# Side-chain swaps in a minibinder against an Enterobacteriaceae decarboxylase

The target is a decarboxylase from Enterobacteriaceae.

Target sequence: MPFVRIMTGDRYSEIQQKQISDILHQALTETFAVPAQDRFHFFECFAAGDRYIDRHYLSTGRTEGAILFNIVAGKPRSTEQKSALYRQLAAQLNEKMGIDGGDVMVVIQFTAAEDWSFSGGKRYQP

Starting minibinder: SYRPGSPEEQEQLRQIAERLRRFREENAEPMTAEQRAALLRAAGVSPEDIERLVRIYHSPPDLEAAVKDALENGGGIEYLLLP

Co-folded model of the target and the binder:
């Protein structure tokens, strides 16, 4: 784990969505020690009338290519690990896909173990 | 809520990390699930936790990375079991 909601406009193709997912997964494995097979990525693609985002709030300028990564996790990570994730994700999206860092937004939501049911109606008990 | 690993739990994680490193250095072939379970048992991990850890961490690289992460974050066995 974690799972991630990847919120975009309608700009990215299925091939580009897979590439975004691959870049994110590599960053999670390298900075958060996420197991290689733990991929839970969900794309939410909004038509133009279905999202409204500020172009300049703490950004050099957002475009129609803006992405919000909503990461939901149960393991606490250090400030250093989070900073490394943010840097690698933005850097790799830029290097491999030409996505500007001003278009990359990340929010991490921390949860307790009891907030999870992975299957079968069972509360997760670590 | 997350709690720090006890000194005993931290020592268990250090023993696990060292045994994983030695196995990797001394063996050309990947450690089996049974060998991972035996390694965890030798480090004093409970049978219940062993069963869950083997199910969560499918490979020696995944387990080794997770143990290092737990040590760096001051965690114990419970940290490894968090989602």
């Amino acid at each position: 784990m974690p799972f991630v909601r990847i919120m975009t406009g309608d700009r990215y193709s299925e091939i580009q969505q897979k590439q975004i997912s691959d870049i994110l997964h590599q960053a999670l494995t390298e900075t958060f020690a996420v197991p290689a097979q733990d991929r839970f990525h969900f794309f939410e693609c909004f038509a133009a009338g279905d999202r409204y985002i500020d172009r300049h709030y703490l950004s050099t300028g957002r475009t129609e290519g803006a992405i919000l990564f909503n990461i939901v996790a149960g393991k606490p990570r250090s400030t250093e690990q989070k900073s490394a994730l943010y840097r690698q994700l933005a850097a790799q999206l830029n290097e491999k896909m030409g996505i500007d860092g001003g278009d990359v937004m990340v929010v991490i939501q921390f949860t307790a173990a009891e907030d999870w049911s992975f299957s079968g109606g069972k509360r997760y008990q670590p | 809520s997350y709690r720090p690993g006890s000194p005993e739990e931290q020592e268990q994680l250090r023993q696990i990390a060292e045994r994983l490193r030695r196995f990797r250095e001394e063996n050309a072939e990947p450690m089996t699930a049974e060998q991972r379970a035996a390694l965890l048992r030798a480090a004093g991990v409970s049978p219940e936790d062993i069963e869950r850890l083997v199910r969560i961490y499918h490979s020696p690289p995944d387990l080794e990375a997770a143990v290092k992460d737990a040590l760096e974050n001051g965690g114990g066995i419970e940290y490894l079991l968090l989602p």

All structures and binding effects here are computed predictions, and none has been measured.

## Step 1: L82Y

After L82Y, the binder is predicted to show a large loss in affinity relative to the parent sequence, meaning the best design so far. Binder L82 sits in the C-terminal loop and packs against target K75. With tyrosine there, the complex has no reliable pose, so the new contacts are unknown. A rigid ring with a hydroxyl may fit poorly where leucine lies against the lysine. The swap is dropped.

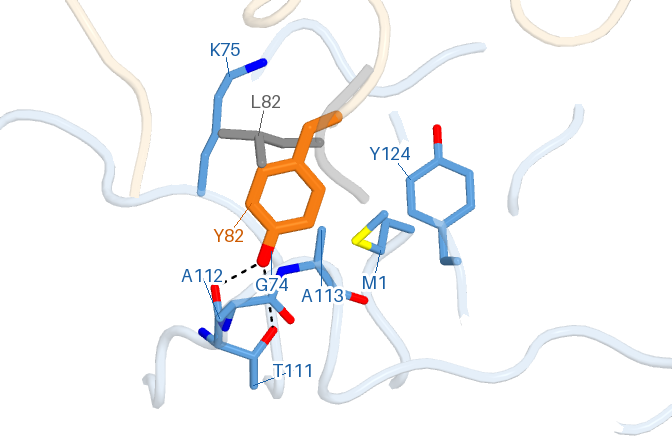
L82Y near target G74, K75, A113 and Y124, with the old side chain in gray, the new one in orange and target residues in blue. Dashes in these pictures mark polar contacts in a single prediction; the text follows the consensus of the predictions, so the two can differ.

## Step 2: Y2M + N73I

The Y2M + N73I variant is predicted to bind far less tightly than the parent sequence. Binder Y2, in the N-terminal loop, rests on target P76, while N73 in helix 4 hydrogen-bonds to target Q81. The variant cannot be placed with confidence. Methionine gives up a flat ring against the proline, and isoleucine has no side-chain hydrogen-bonding group, so either could be responsible. Neither is kept.

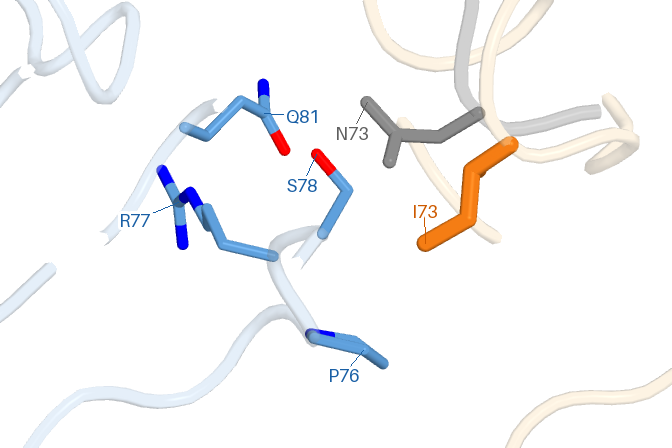
N73I beside target P76, R77, S78 and Q81.

## Step 3: Y57W + L81M

Y57W + L81M: a much worse binder, by prediction. Binder loop residue Y57 packs on target P35 and hydrogen-bonds to target K75; tryptophan keeps only the packing. In helix 5, M81 retains leucine's backbone hydrogen bond to target Y124 and its contact with target P126. Binder Y79 also loses its packing and hydrogen bond with target P76. The missing tyrosine hydroxyl is a plausible cause, though the swaps are not tested separately. Both are discarded.

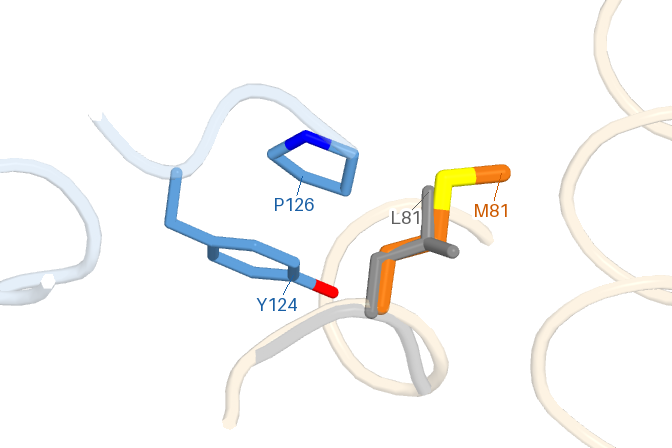
L81M next to target Y124 and P126.

## Step 4: D62P + L81I

With D62P + L81I, expect a steep drop in affinity from the parent sequence. Binder D62, in helix 4, lies against target P35 and hydrogen-bonds to the backbone of target A36. No trustworthy pose emerges for the variant. Proline cannot replace that polar side chain and may distort the helix, while isoleucine branches close to the backbone that binder L81 uses to bond with target Y124. Either might hurt, and the parent stays.

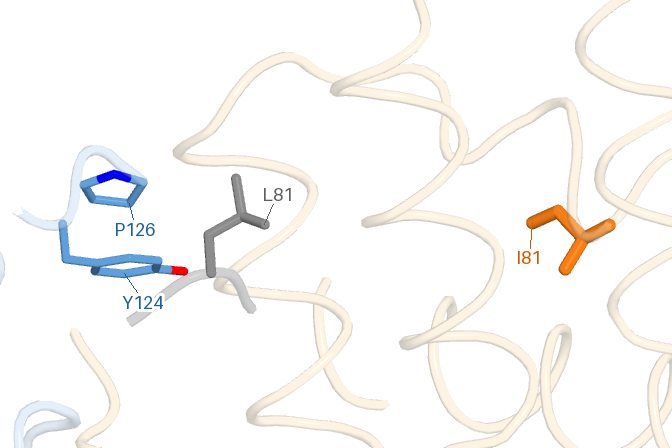
L81I near target Y124 and P126, with the variant overlaid on the earlier design's pose.

## Step 5: H58N + L82H

The H58N + L82H variant is modelled as binding much more weakly than the parent sequence. Binder loop residue H58 only grazes target Q37, whereas L82 packs on target K75. The variant's placement is too uncertain to read contacts from. As in step 1, a polar ring replaces the leucine, which makes position 82 the natural suspect without clearing H58N. Both swaps are dropped.

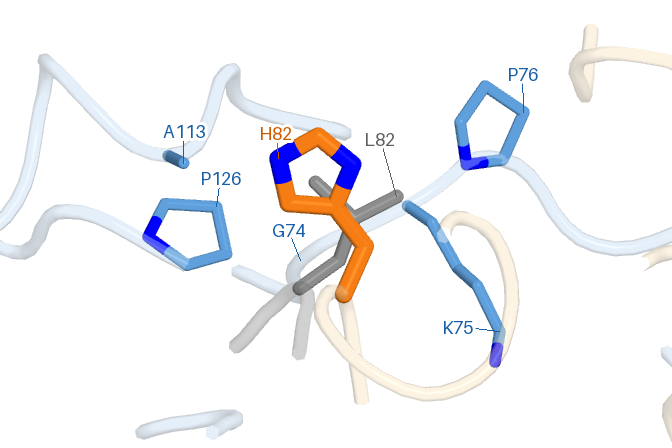
L82H among target G74, K75, P76, A113 and P126.

## Step 6: Y2M + D62I

Y2M + D62I: a far weaker predicted binder, and one without a dependable pose. The pair removes the binder's ring against target P76 and its carboxylate at the backbone of target A36. Isoleucine could in principle pack on target P35, but cannot supply aspartate's hydrogen bond. Both positions have appeared in earlier losses, always with a partner swap, so the blame stays unassigned. The parent is unchanged.

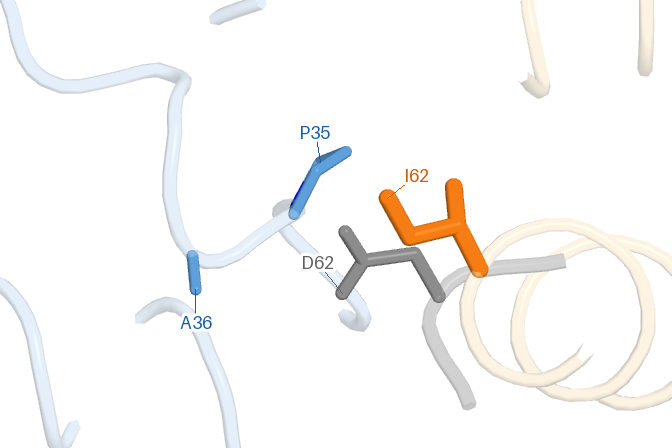
D62I beside target P35 and A36.

## Step 7: D69N + L81A

After D69N + L81A, predicted affinity falls relative to the parent sequence, though less steeply than in the earlier steps. In binder helix 4, N69 keeps aspartate's packing on target A33 and hydrogen bond to target Q81. Binder A81 still contacts target Y124 and P126, and binder L82 gains a backbone hydrogen bond to target K75. These contacts don't explain the loss, although alanine offers less surface to bury than leucine. Neither swap is kept.

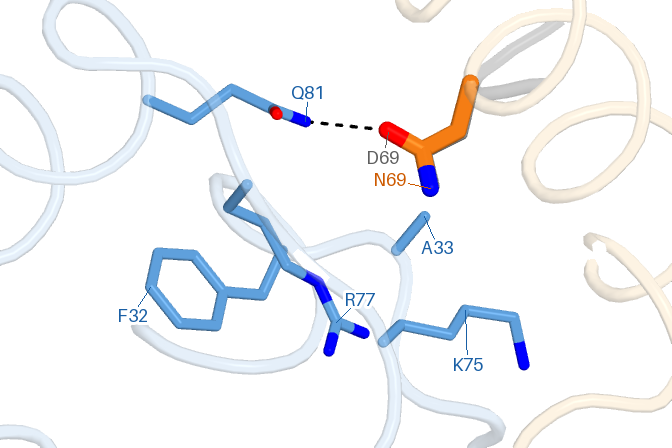
D69N near target F32, A33, K75, R77 and Q81.

## Step 8: L80D + P83F

The L80D + P83F variant is expected to bind far less tightly than the parent sequence. Binder L80, in helix 5, only brushes target K75. The terminal P83 nestles among target M1, G74, W116, F118 and Y124, with backbone hydrogen bonds to G74 and K75. The variant has no convincing pose. Phenylalanine may lack the shape this pocket needs, and aspartate may destabilize the helix. Both are discarded.

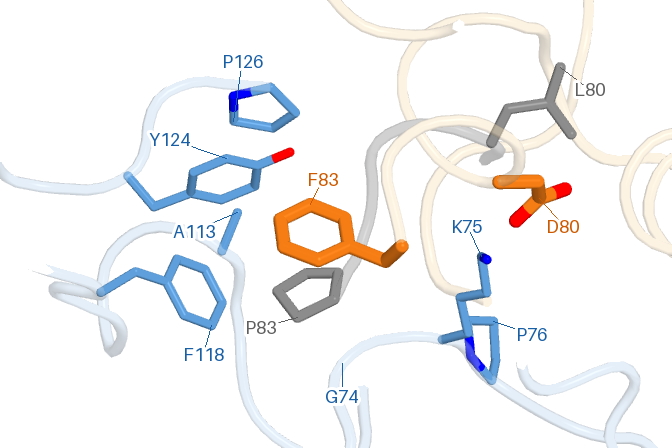
P83F and L80D near target G74, K75, F118 and Y124, with the variant overlaid on the earlier design's pose.

## Step 9: Y2W + D69S

Y2W + D69S: a better binder in the prediction. Binder W2 packs on target P76 as tyrosine does, with a broader ring. S69 gives up contact with target A33 but keeps the hydrogen bond to target Q81. Binder E72 now hydrogen-bonds to target S78 and packs on Q81, despite coming near the like-charged target E80. The larger ring or a closer seating of helix 4 could account for the gain. Both swaps enter the parent sequence.

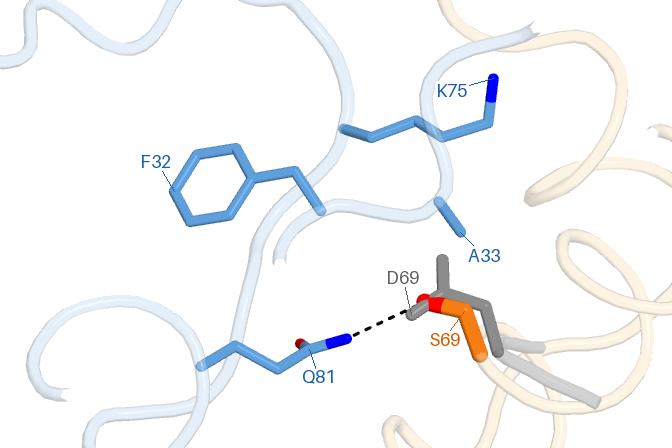
D69S near target F32, A33, K75 and Q81.

## Step 10: I56R

After I56R, the binder shows a computed gain in affinity over the parent sequence. Isoleucine, in binder helix 3, makes only glancing contact with target P35 and Y124. Arginine reaches Y124 with a hydrogen bond, which apparently outweighs having its positive charge near target K75. Elsewhere, binder H58 packs on target Q37, L82 on target P126, and P83 gains a backbone hydrogen bond to K75. This swap earns the credit alone and is carried forward.

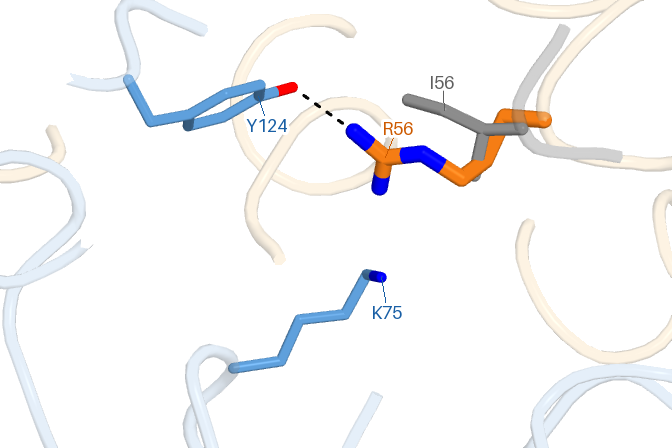
I56R beside target K75 and Y124.

## Step 11: P4R + E72L

The P4R + E72L variant is predicted to bind about as tightly as the parent sequence. Binder position 4, in the N-terminal loop, makes no lasting target contact with either residue. L72 keeps the packing on target Q81, loses the hydrogen bond and packing with target S78, and removes the like-charge pairing with target E80. The loss and the relief may cancel. The parent stays as it is.

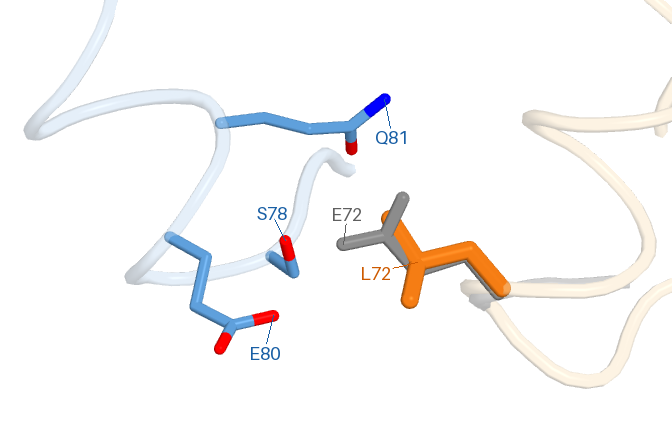
E72L near target S78, E80 and Q81.

## Step 12: P83H

P83H: a much poorer binder, as modelled. In the parent, the binder's terminal proline touches target M1, G74, A113, W116, F118 and Y124, and its backbone hydrogen-bonds to target K75. Histidine leaves the binding mode unresolved. With no partner swap, the loss belongs to position 83. The largely aromatic pocket probably suits proline's compact, nonpolar ring and restricted backbone. Proline stays.

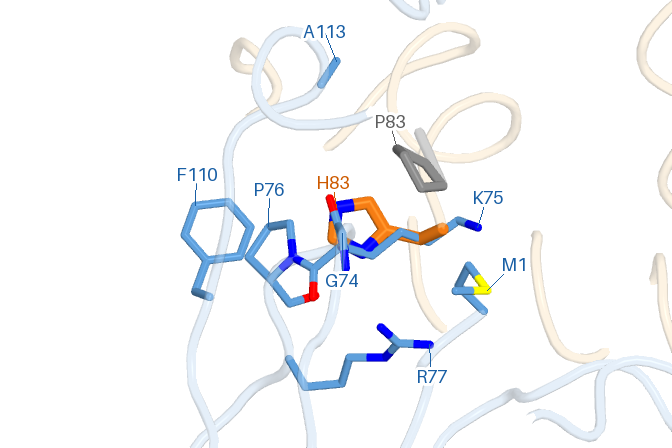
P83H near target M1, G74, K75 and A113, with the variant overlaid on the earlier design's pose.

## Step 13: P83S

After P83S, predicted affinity is far below that of the parent sequence. Serine leaves the aromatic residues, instead packing on target M1 and hydrogen-bonding to M1, D38 and R77. Binder R56 loses its bond to target Y124, and Y57 its bond to target K75. New contacts, such as binder P61 on target T29, suggest the whole binder has shifted. Since a small replacement also does badly, bulk alone cannot explain the preference for proline. The swap is dropped.

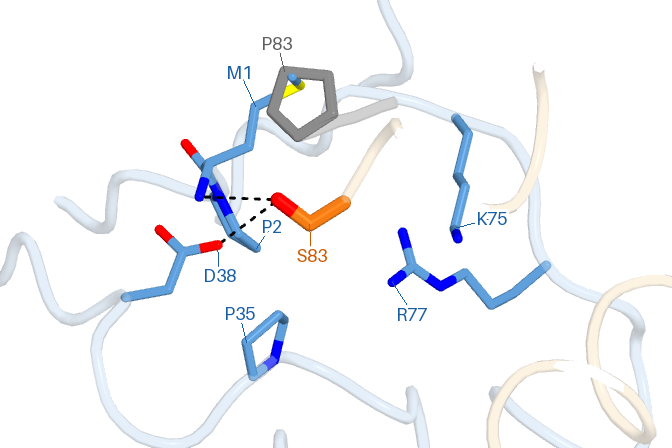
P83S near target M1, D38, K75 and R77, with the old binder overlaid on the new pose.

## Step 14: L81F

The L81F variant is computed to bind roughly as well as the parent sequence. Binder F81 keeps the backbone hydrogen bond to target Y124 and the packing on target P126. Binder P83 gains a backbone-to-backbone bond with target K75, while R52 in helix 3 loses its bond to the target Q125 backbone, and both R52 and L82 stop packing on P126. The ring seems to fit at some cost to its neighbors. Leucine is retained.

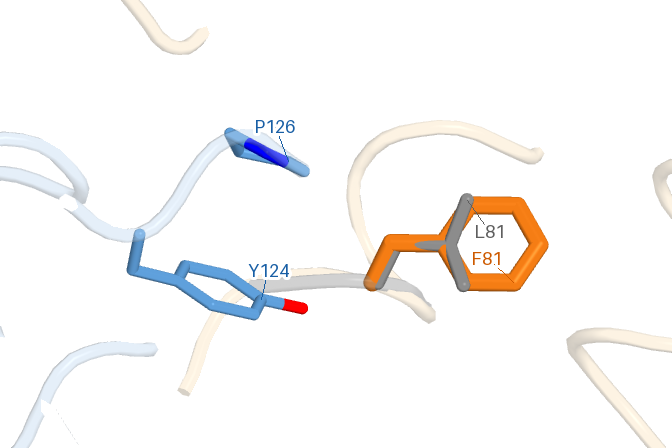
L81F next to target Y124 and P126.

## Step 15: V54T + E72L

V54T + E72L: no real change in predicted binding. Binder position 54, in helix 3, has no steady hold on the target as valine or threonine. L72 again keeps target Q81 while giving up S78 and the repulsion from E80. Binder R52's bond to target Q125 and L82's packing on target P126 also disappear, suggesting that neither is essential. The swaps are not kept.

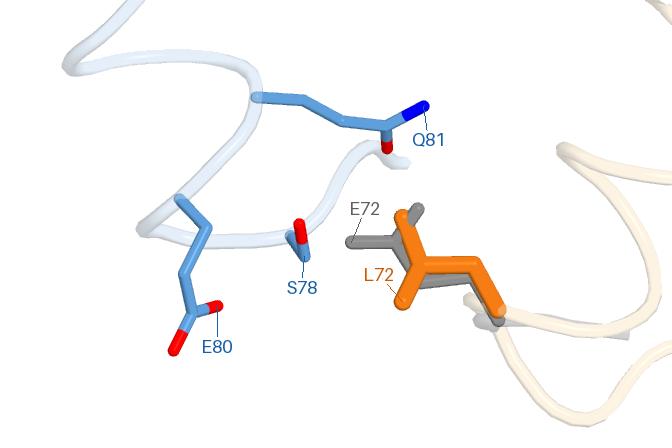
E72L beside target S78, E80 and Q81.

## Step 16: Q10R + P61K

After Q10R + P61K, the binder is expected to match the parent sequence in affinity. Neither binder position, 10 in helix 1 or 61 in helix 4, engages the target consistently before or after. Binder Y57 loses its hydrogen bond to target K75 without an evident penalty, so losing that bond is unlikely to explain step 3 by itself. The parent is unchanged.

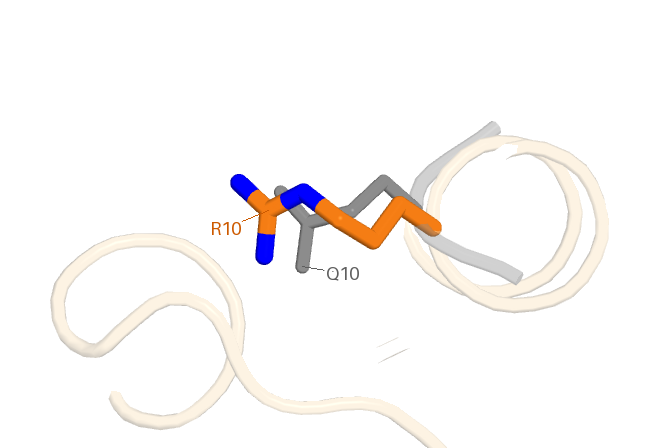
Q10R, with no target residue close enough to be drawn.

## Step 17: E72L + L81F

The E72L + L81F variant is predicted to bind about as tightly as the parent sequence. Binder L72 packs on target Q81, and binder F81 holds target Y124 and P126. As in step 14, binder R52 loses its bond to target Q125, and R52 and L82 lose their packing on P126. Adding hydrophobic surface at both sites brings no apparent benefit, and neither swap is adopted.

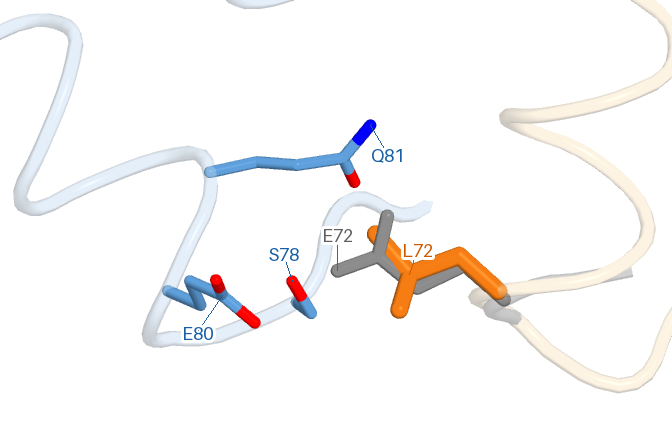
E72L alongside target S78, E80 and Q81.

## Step 18: H58R + P60G

H58R + P60G: a stronger predicted binder. In the parent, binder H58 packs on and hydrogen-bonds to target Q37, and arginine does the same. Binder position 60, in helix 4, has no persistent target contact as proline or glycine, and binder P83 loses its packing on target M1. The contacts don't explain the gain. Arginine's reach or glycine's flexibility might help, but their effects cannot be separated. Both swaps are kept.

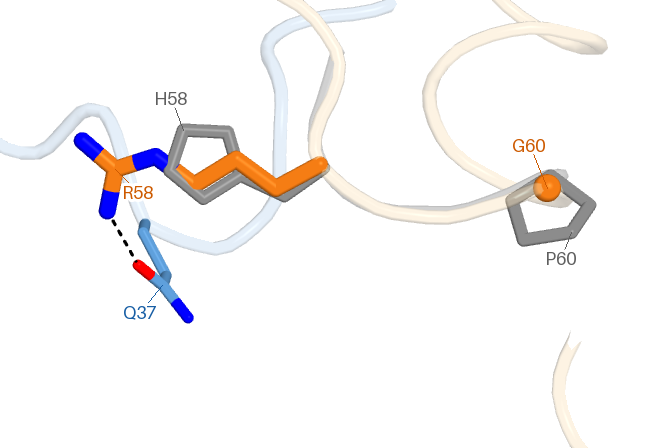
H58R and P60G, with target Q37.

## The final design and what the target wants

The best design carries Y2W + I56R + H58R + P60G + D69S. It has a confidently modelled interface and is predicted to bind far better than the starting binder.

Final sequence: SWRPGSPEEQEQLRQIAERLRRFREENAEPMTAEQRAALLRAAGVSPEDIERLVRRYRSGPDLEAAVKSALENGGGIEYLLLP

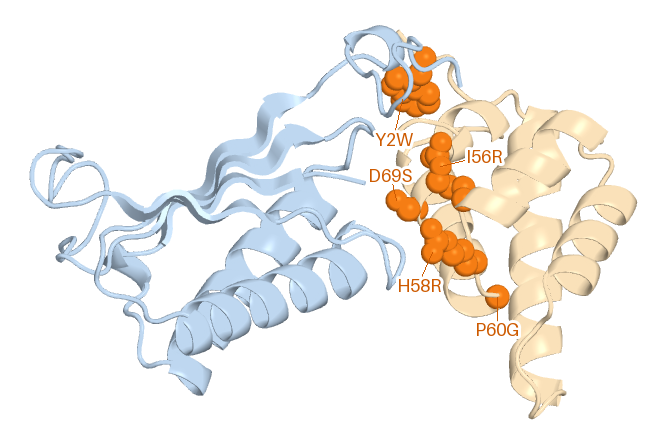
The whole final complex, with the target in pale blue, the binder in pale orange and side chains that differ from the start as orange spheres.

The predictions most clearly favor keeping the binder's C-terminal anchor: P83 against target G74, A113, W116, F118 and Y124, preceded by L82 on target K75. Avoid histidine or serine at 83 and tyrosine at 82, each of which is very costly alone. Binder position 81 accepts leucine or phenylalanine against target P126, with its backbone bonded to Y124. Binder Y79 and an aromatic residue at 2 cover target P76.

Around that anchor, the predictions favor polar side chains that reach hydrogen-bond partners. Binder R56 to target Y124 is the only gain traced to a single swap. The favored design also pairs binder R58 with target Q37, D62 with the target A36 backbone, and S69 and N73 with target Q81, while Y57 rests on target P35. Nonpolar replacements at 62 and 73 appear only in paired losses, so they call for caution without being individually ruled out. Leucine at 72 and the swaps at noncontacting binder positions 4, 10, 54 and 61 offer no predicted gain in the combinations tried.